# Designing a minibinder against a GntR family regulator

The target is a GntR family transcriptional regulator from Sphingobacteriaceae, possibly just one domain of it.

Target sequence: MFPYKNVINIDKDSKMAVYIQIANAIVNGIRNGTLKAGTHLPGSRELARILSVHRKTVIAAYDELDAQGWINIFPRRYVAVSERIPSLNPRKWNPQTA

Starting binder, 78 residues: SVMRILIRLYRIFIRGIENGDFDLALEAGRTAKRLKYRAIMSTEDERFRSFLKNFYSRVTRMLRPLLEESFDEMEENQ

Co-folded model of the target and the binder:
Amino acid sequence: MFPYKNVINIDKDSKMAVYIQIANAIVNGIRNGTLKAGTHLPGSRELARILSVHRKTVIAAYDELDAQGWINIFPRRYVAVSERIPSLNPRKWNPQTA
Amino acid sequence: SVMRILIRLYRIFIRGIENGDFDLALEAGRTAKRLKYRAIMSTEDERFRSFLKNFYSRVTRMLRPLLEESFDEMEENQ
Repeated sequence: MFPYKNVINIDKDSKMAVYIQIANAIVNGIRNGTLKAGTHLPGSRELARILSVHRKTVIAAYDELDAQGWINIFPRRYVAVSERIPSLNPRKWNPQTA
Repeated sequence: SVMRILIRLYRIFIRGIENGDFDLALEAGRTAKRLKYRAIMSTEDERFRSFLKNFYSRVTRMLRPLLEESFDEMEENQ
């Protein structure tokens, strides 16, 4: 099992939004191969408990990862690492603001 | 064109919400967000990029309650 608590180090004093920190850490796990294609991710409540963050912060991170194509949200079923990993490096990436 | 596809996806998204077809709305909204994300990354036109970002933000805001309900149902079976 991917060690979310040990790998995702949230800095609440950072200028970077926490949901972006979570998303970036998950992307790093996917890119370095520790989170393999098709791996199921925890539900939003479970990951929120593991990371001591609000559930809505996890949903925002998953929404961003899905929009970028790193994971797939299968409605009412599960969330999993995409079988087709993105290779795009954004020229001018600007994080989604809600 | 990308804009034409986005407009069609947005219409499907809105119709899904209006008809209570939340599976259709989720799928159309998520597809539109992925296409907008790719378009934002590939355009050099700052006005078009700004338009896409605003549109992306609006779709995200409207989509979020549906995602929350989806996660509620997903985790109710856990």

The site spans helices, strands and loops. It offers nonpolar surface at target I59, Y62, I73 and V79, acids at target D63, E64 and D66, and bases at target R45, R55 and R76. The binder meets it with helices 2 and 3.

All structures and effects here are computed, and none is measured. Each mutant is made from, and compared with, the working design, meaning the best one so far.

## 1. R38W + R49E + T60S

What follows from replacing two arginines and trimming a threonine?

Result: The mutant is predicted to weaken binding. Neither arginine nor its replacement touches the target steadily. T60 grazes target D63, whereas serine does not. Binder L67 gains packing on target I59, but binder Y56 loses its hydrogen bond to target E64, a possible cost.

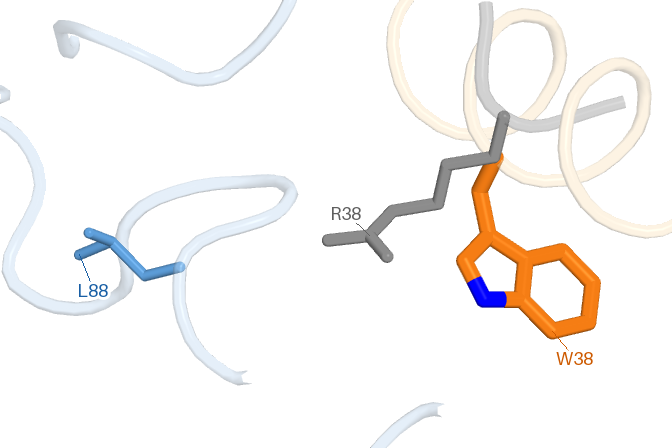
R38W near target L88, with the old side chain gray, the new one orange and the target blue. The close-ups each come from a single predicted structure, whose polar contacts are dashed; the text counts only contacts that most of the models share.

## 2. M41V + Y56L + E73D

How do smaller side chains fare at these positions?

Result: They are expected to hurt. M41 packs against target K92 and W93, while valine reaches only W93. Leucine lacks the hydroxyl of Y56 and loses the bond to target E64. The shorter D73 still touches target R76 but forms no salt bridge, and binder M74 slips off target V79. These losses may add up.

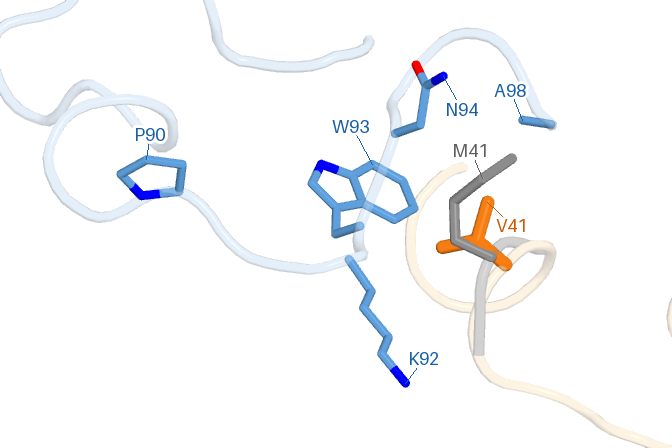
M41V with target K92, W93 and nearby residues.

## 3. Y37Q + E68D + M74F

What if one ring leaves helix 2, another enters helix 3, and an acid shortens?

Result: Binding is predicted to weaken greatly, and the mutant cannot be placed reliably. Originally Y37 rests on target Q68 and W93, E68 on target K56 and I59, and M74 along target R76 to V79. A rigid ring may fit poorly where methionine can flex, but any of these mutations could be responsible.

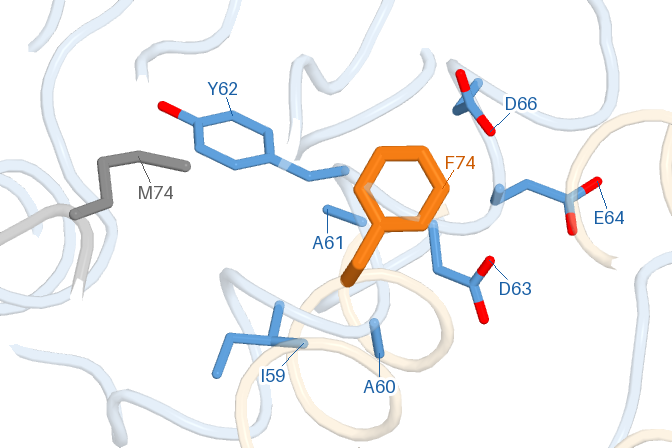
M74F laid onto the earlier design's pose, with target I59 to E64 and D66.

## 4. R15E + R34K

How does the design respond when one arginine becomes glutamate and another lysine?

Result: The pair is predicted to strengthen binding, and the mutant becomes the working design. Position 15, in helix 1, stays off the target. K34 preserves the salt bridge to target D66 and the packing on target A67. It also packs on D66, but gives up arginine's hydrogen bonds to that residue's backbone and to target N72. Positive charge may be enough here, though neither mutation can be credited alone.

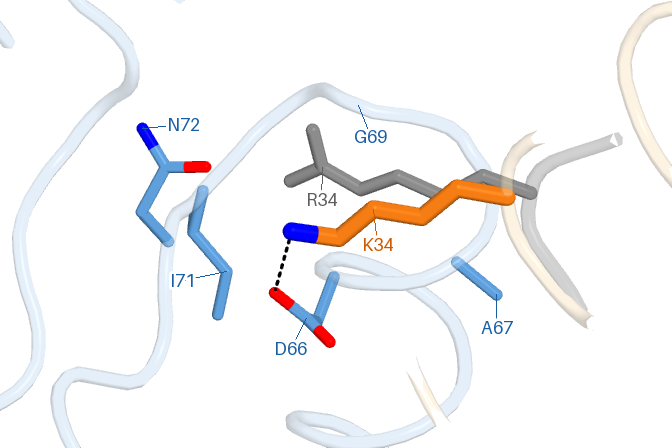
R34K with target D66, A67 and N72 among the surrounding residues.

## 5. E44D + F51D + K53Q

What does a shorter loop acid do, along with an added acid and a removed base in helix 3?

Result: This combination is expected to help and is carried forward. None of these positions contacts the target steadily, before or after, so contacts do not explain the gain. The binder's more negative charge might contribute.

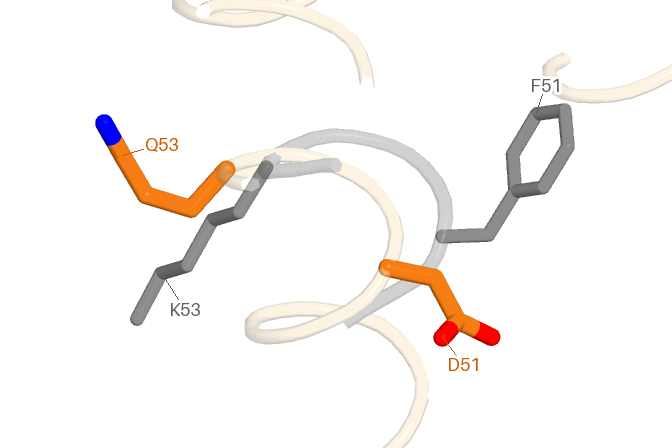
K53Q and F51D, with no target residue close enough to draw.

## 6. L6A + I14V + F55M

What comes of lightening nonpolar side chains in helices 1 and 3?

Result: A boost in binding is predicted, making this the working design. All three positions lie off the interface. Elsewhere, binder Y37 loses a hydrogen bond to target Q68, and binder L67 and E68 lose packing on target I73 and I59, respectively. The benefit may therefore come from how the binder's own helices fit together.

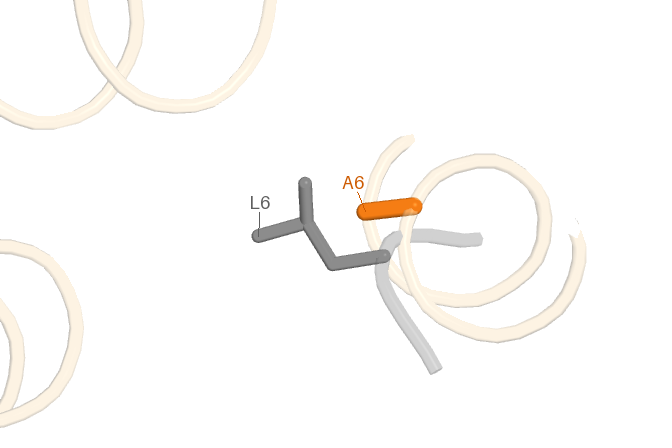
L6A, with no target residue near enough to show.

## 7. L35F + E73L + E76D

How does a new ring in helix 2 combine with replacing two glutamates near the binder's end?

Result: The mutant is expected to hurt binding badly. Position 35 makes no steady contact as either residue. L73 keeps the packing on target R76 without the salt bridge, while D76 gains a bridge to target R45. Binder E68 regains target I59, and binder Y56 leaves target A67. These modest exchanges hardly explain so large a drop.

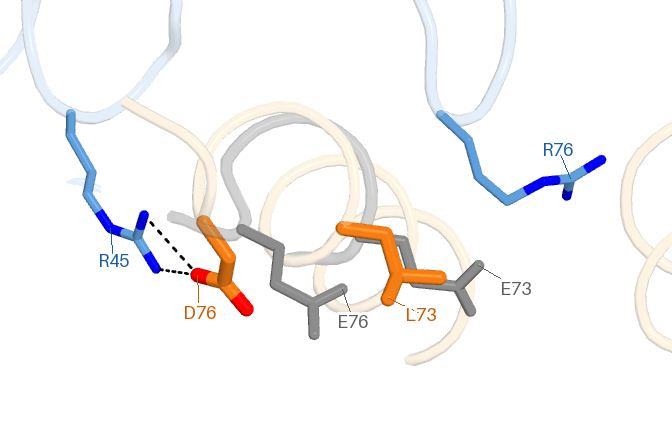
E73L and E76D with target R45 and R76.

## 8. V2W + R38L + E75Y

What happens when aromatic and aliphatic side chains replace these three?

Result: Predicted binding diminishes sharply, and no dependable pose emerges. V2 and R38 have no steady target contacts. E75, however, packs on target G43 and S44, hydrogen-bonds to target S44 and the S44–R45 backbone, and bridges to target R45 and R55. A bulky, neutral tyrosine is unlikely to reproduce that network, making it the main suspect.

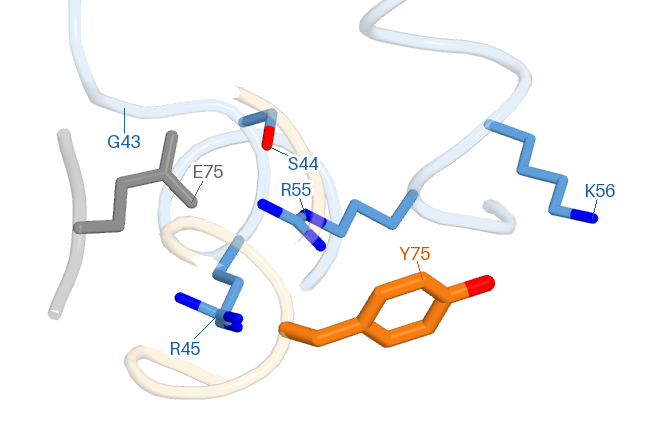
E75Y laid onto the earlier design's pose, with target G43, S44, R45, R55 and K56.

## 9. S57A + R61P

What do alanine and proline do midway along helix 3?

Result: They are predicted to diminish binding. Neither position holds the target, before or after. Binder E68 regains target I59, but binder Y56 loses both target E64 and A67. Proline cannot donate a backbone hydrogen bond, so it may distort the helix that presents Y56.

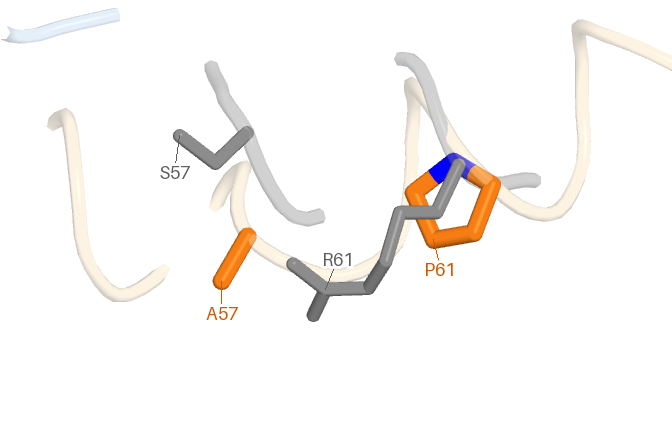
S57A and R61P, with the old binder laid onto the new pose and no target residue in range.

## 10. E68Q + F71Y + M74Y

How does helix 3 fare with an amide and two tyrosines?

Result: The mutant is predicted to weaken binding severely, and its placement is uncertain. In the working design, E68 only brushes the target. F71 nestles among target S44, I59, Y62, I73 and V79, with a backbone hydrogen bond to target R55, and M74 lies along target R76 to V79. Enlarging both may crowd this largely nonpolar patch.

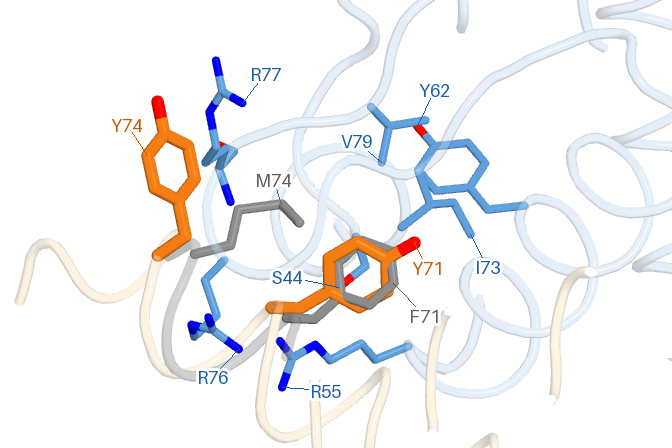
F71Y and M74Y with target S44, R55, Y62, I73, R76, R77 and V79.

## 11. L35F + M74I

What is the effect of pairing phenylalanine at 35 with isoleucine at 74?

Result: A large loss of binding is predicted. The binder shifts, and its Y56 leaves target E64 and A67. I74 keeps target R76, R77 and Y78 but misses V79, perhaps lacking the reach of unbranched methionine. F35 again stays off the target, yet it also appears in mutant 7, so isoleucine cannot take the blame alone.

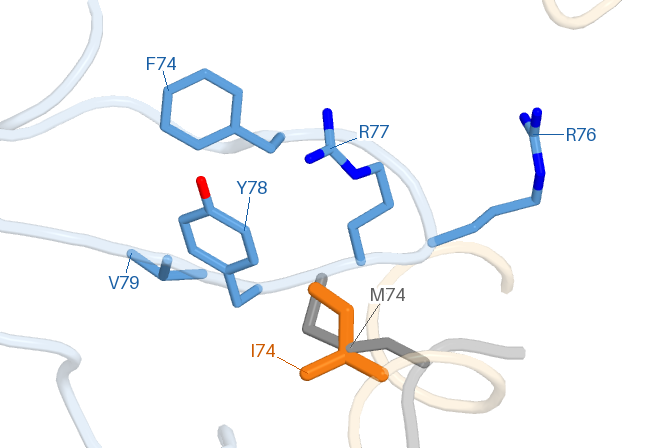
M74I with target F74 and R76 to V79.

## 12. L26I + R30V + E68D

What follows from two beta-branched residues in helix 2 and a shorter acid in helix 3?

Result: These mutations are expected to hurt greatly, and no convincing pose is found. L26 ordinarily packs on target P75, and E68 makes only glancing contact. R30 bridges to target D66, packs on target I73 and hydrogen-bonds to its backbone. Valine offers neither charge nor a side-chain donor, a plausible cause of the drop.

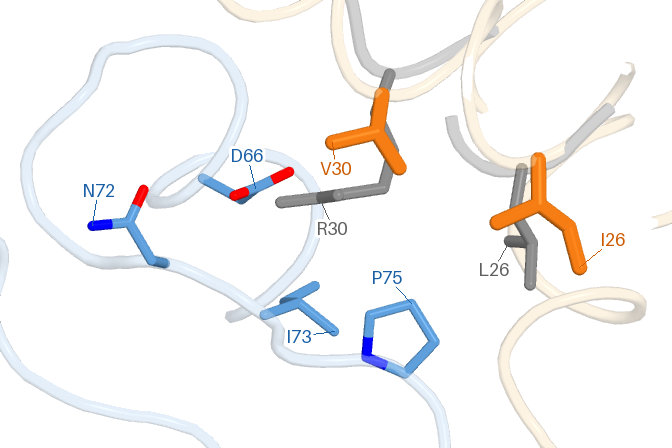
R30V and L26I laid onto the earlier design's pose, with target D66, N72, I73 and P75.

## 13. E73L + E76D

What do these two mutations do with L35 left in place?

Result: Predicted binding is essentially unchanged, and the working design stays. L73 again packs on target R76 without a salt bridge. D76 bridges to target R45, while binder E75 loses its own bridge there. Mutant 7 differs only by L35F, so that mutation accounts for its large drop, perhaps by disturbing the binder's internal packing.

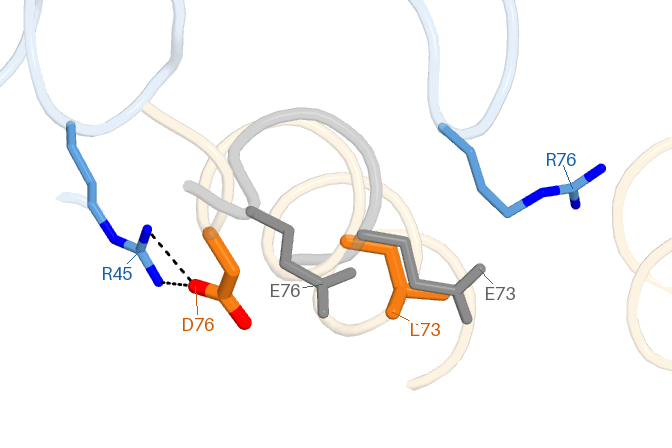
E73L and E76D beside target R45 and R76.

## 14. E15R + D23E + R58I

What if arginine returns to 15, an acid lengthens and another arginine becomes isoleucine?

Result: Binding is predicted to diminish steeply. E23 keeps the salt bridge that D23 makes to target R76, and positions 15 and 58 remain off the target. Binder D72 loses its bridge to target R45, while binder Y37 and E68 regain a bond to target Q68 and packing on target I59, respectively. The contacts leave the size of the loss unexplained.

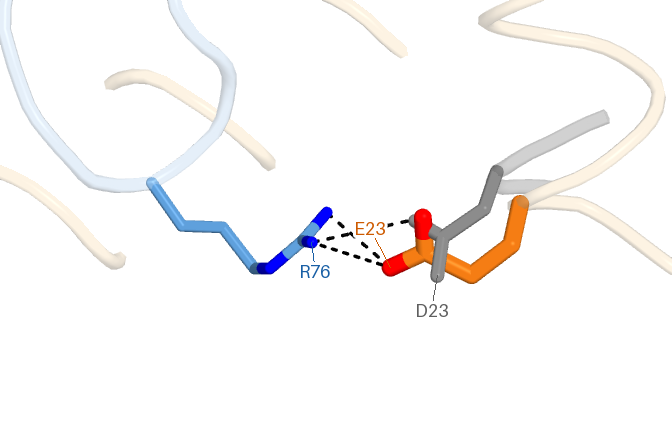
D23E with target R76.

## 15. K33R + K34S + F71Y

How does replacing two adjacent lysines combine with a hydroxyl on the ring at 71?

Result: The combination is predicted to weaken binding substantially. R33 keeps lysine's contacts with target D63 and A67 and adds others, including a bridge to target D66. S34 gives up its position's bridge to D66 for a hydrogen bond to the target A67 backbone. Y71 loses target I73 and the backbone bond to target R55. The hydroxyl may suit this pocket poorly, though losing K34 could also matter.

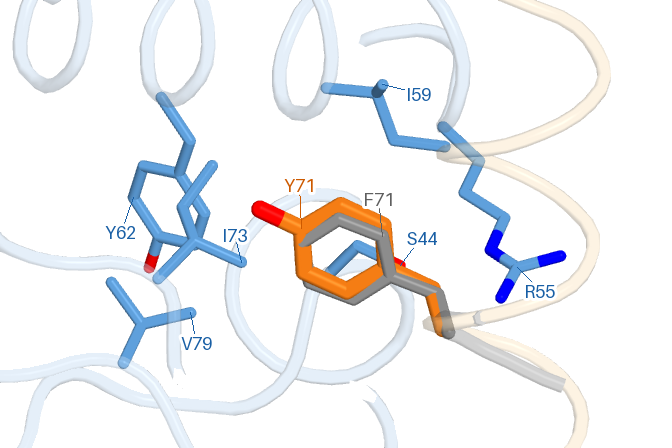
F71Y with target S44, R55, I59, Y62, I73 and V79.

## 16. R64E + F71N + D72L

What happens when helix 3 has a charge reversed, a ring removed and an acid made nonpolar?

Result: The mutant is expected to hurt binding severely and has no trustworthy pose. R64 packs on target A60 and bridges to target D63, which would probably repel glutamate. Leucine cannot make D72's bridges to target R45 and R55, and small, polar asparagine is unlikely to fill F71's pocket. Each could contribute.

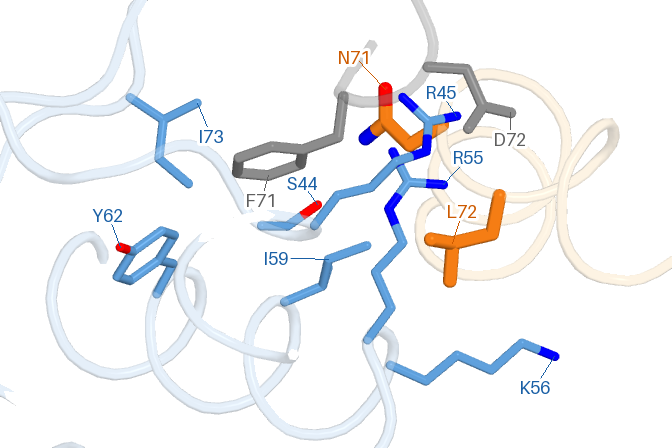
F71N and D72L laid onto the earlier design's pose, with target R45, R55, I59, Y62 and neighbors.

## 17. L35Q + A39F + F71L

How does leucine serve at 71, alongside glutamine and phenylalanine in helix 2?

Result: Predicted binding weakens drastically, leaving the pose unresolved. Leucine is nonpolar but may cover less of the pocket than F71's flat ring. L35 and A39 make no steady target contact, yet changing them could upset the fold, especially given the earlier sensitivity at 35.

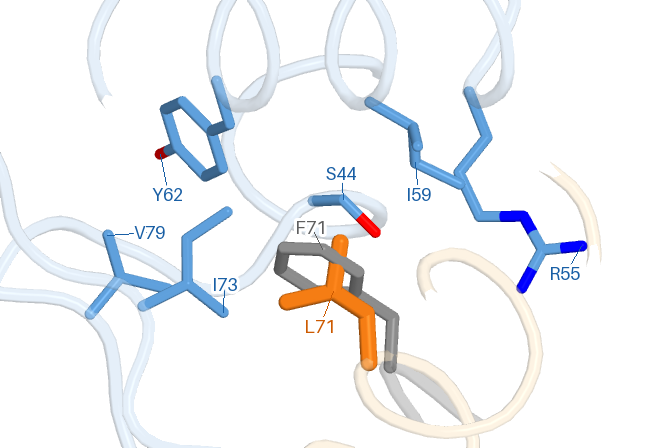
F71L with target S44, R55, I59, Y62, I73 and V79.

## What this target wants from a binder

The best design is mutant 6, which carries L6A + I14V + R15E + R34K + E44D + F51D + K53Q + F55M and is predicted to bind far better than the start, with a confidently modelled interface.

Final sequence: SVMRIAIRLYRIFVEGIENGDFDLALEAGRTAKKLKYRAIMSTDDERFRSDLQNMYSRVTRMLRPLLEESFDEMEENQ

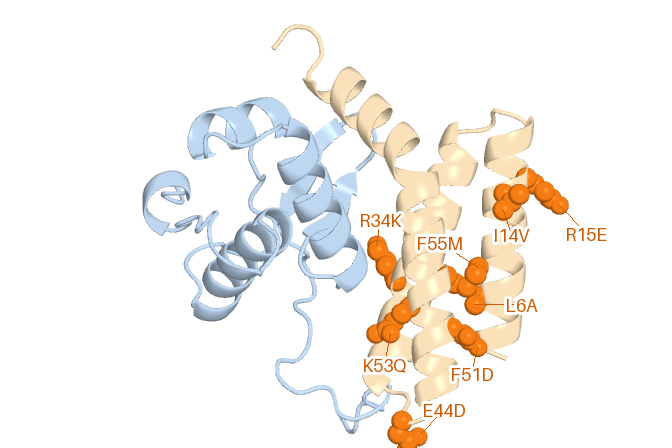
The final complex, with the target pale blue, the binder pale orange and side chains that differ from the start as orange spheres.

The predictions favor phenylalanine at binder 71, against target I59, Y62, I73 and V79, and flexible methionine at 74, along target R76 to V79. They favor binder acids D72 and E75 facing target R45 and R55, and D23 facing target R76. Binder bases R30, K33, K34 and R64 complement target D63 and D66. Binder Y56 supplies a hydroxyl to target E64, while L26, Y37 and L67 add packing. Most of these preferences are inferred from grouped mutations. Binder E73 appears more tolerant, at least when E76D accompanies its replacement.

The predictions argue against replacing F71 or M74, stripping the paired charges, or putting proline into helix 3. They also disfavor phenylalanine at binder 35, although it makes no steady target contact. Of the retained mutations only R34K is at the interface, so the favored approach is to preserve the main contacts while refining the helices that support them.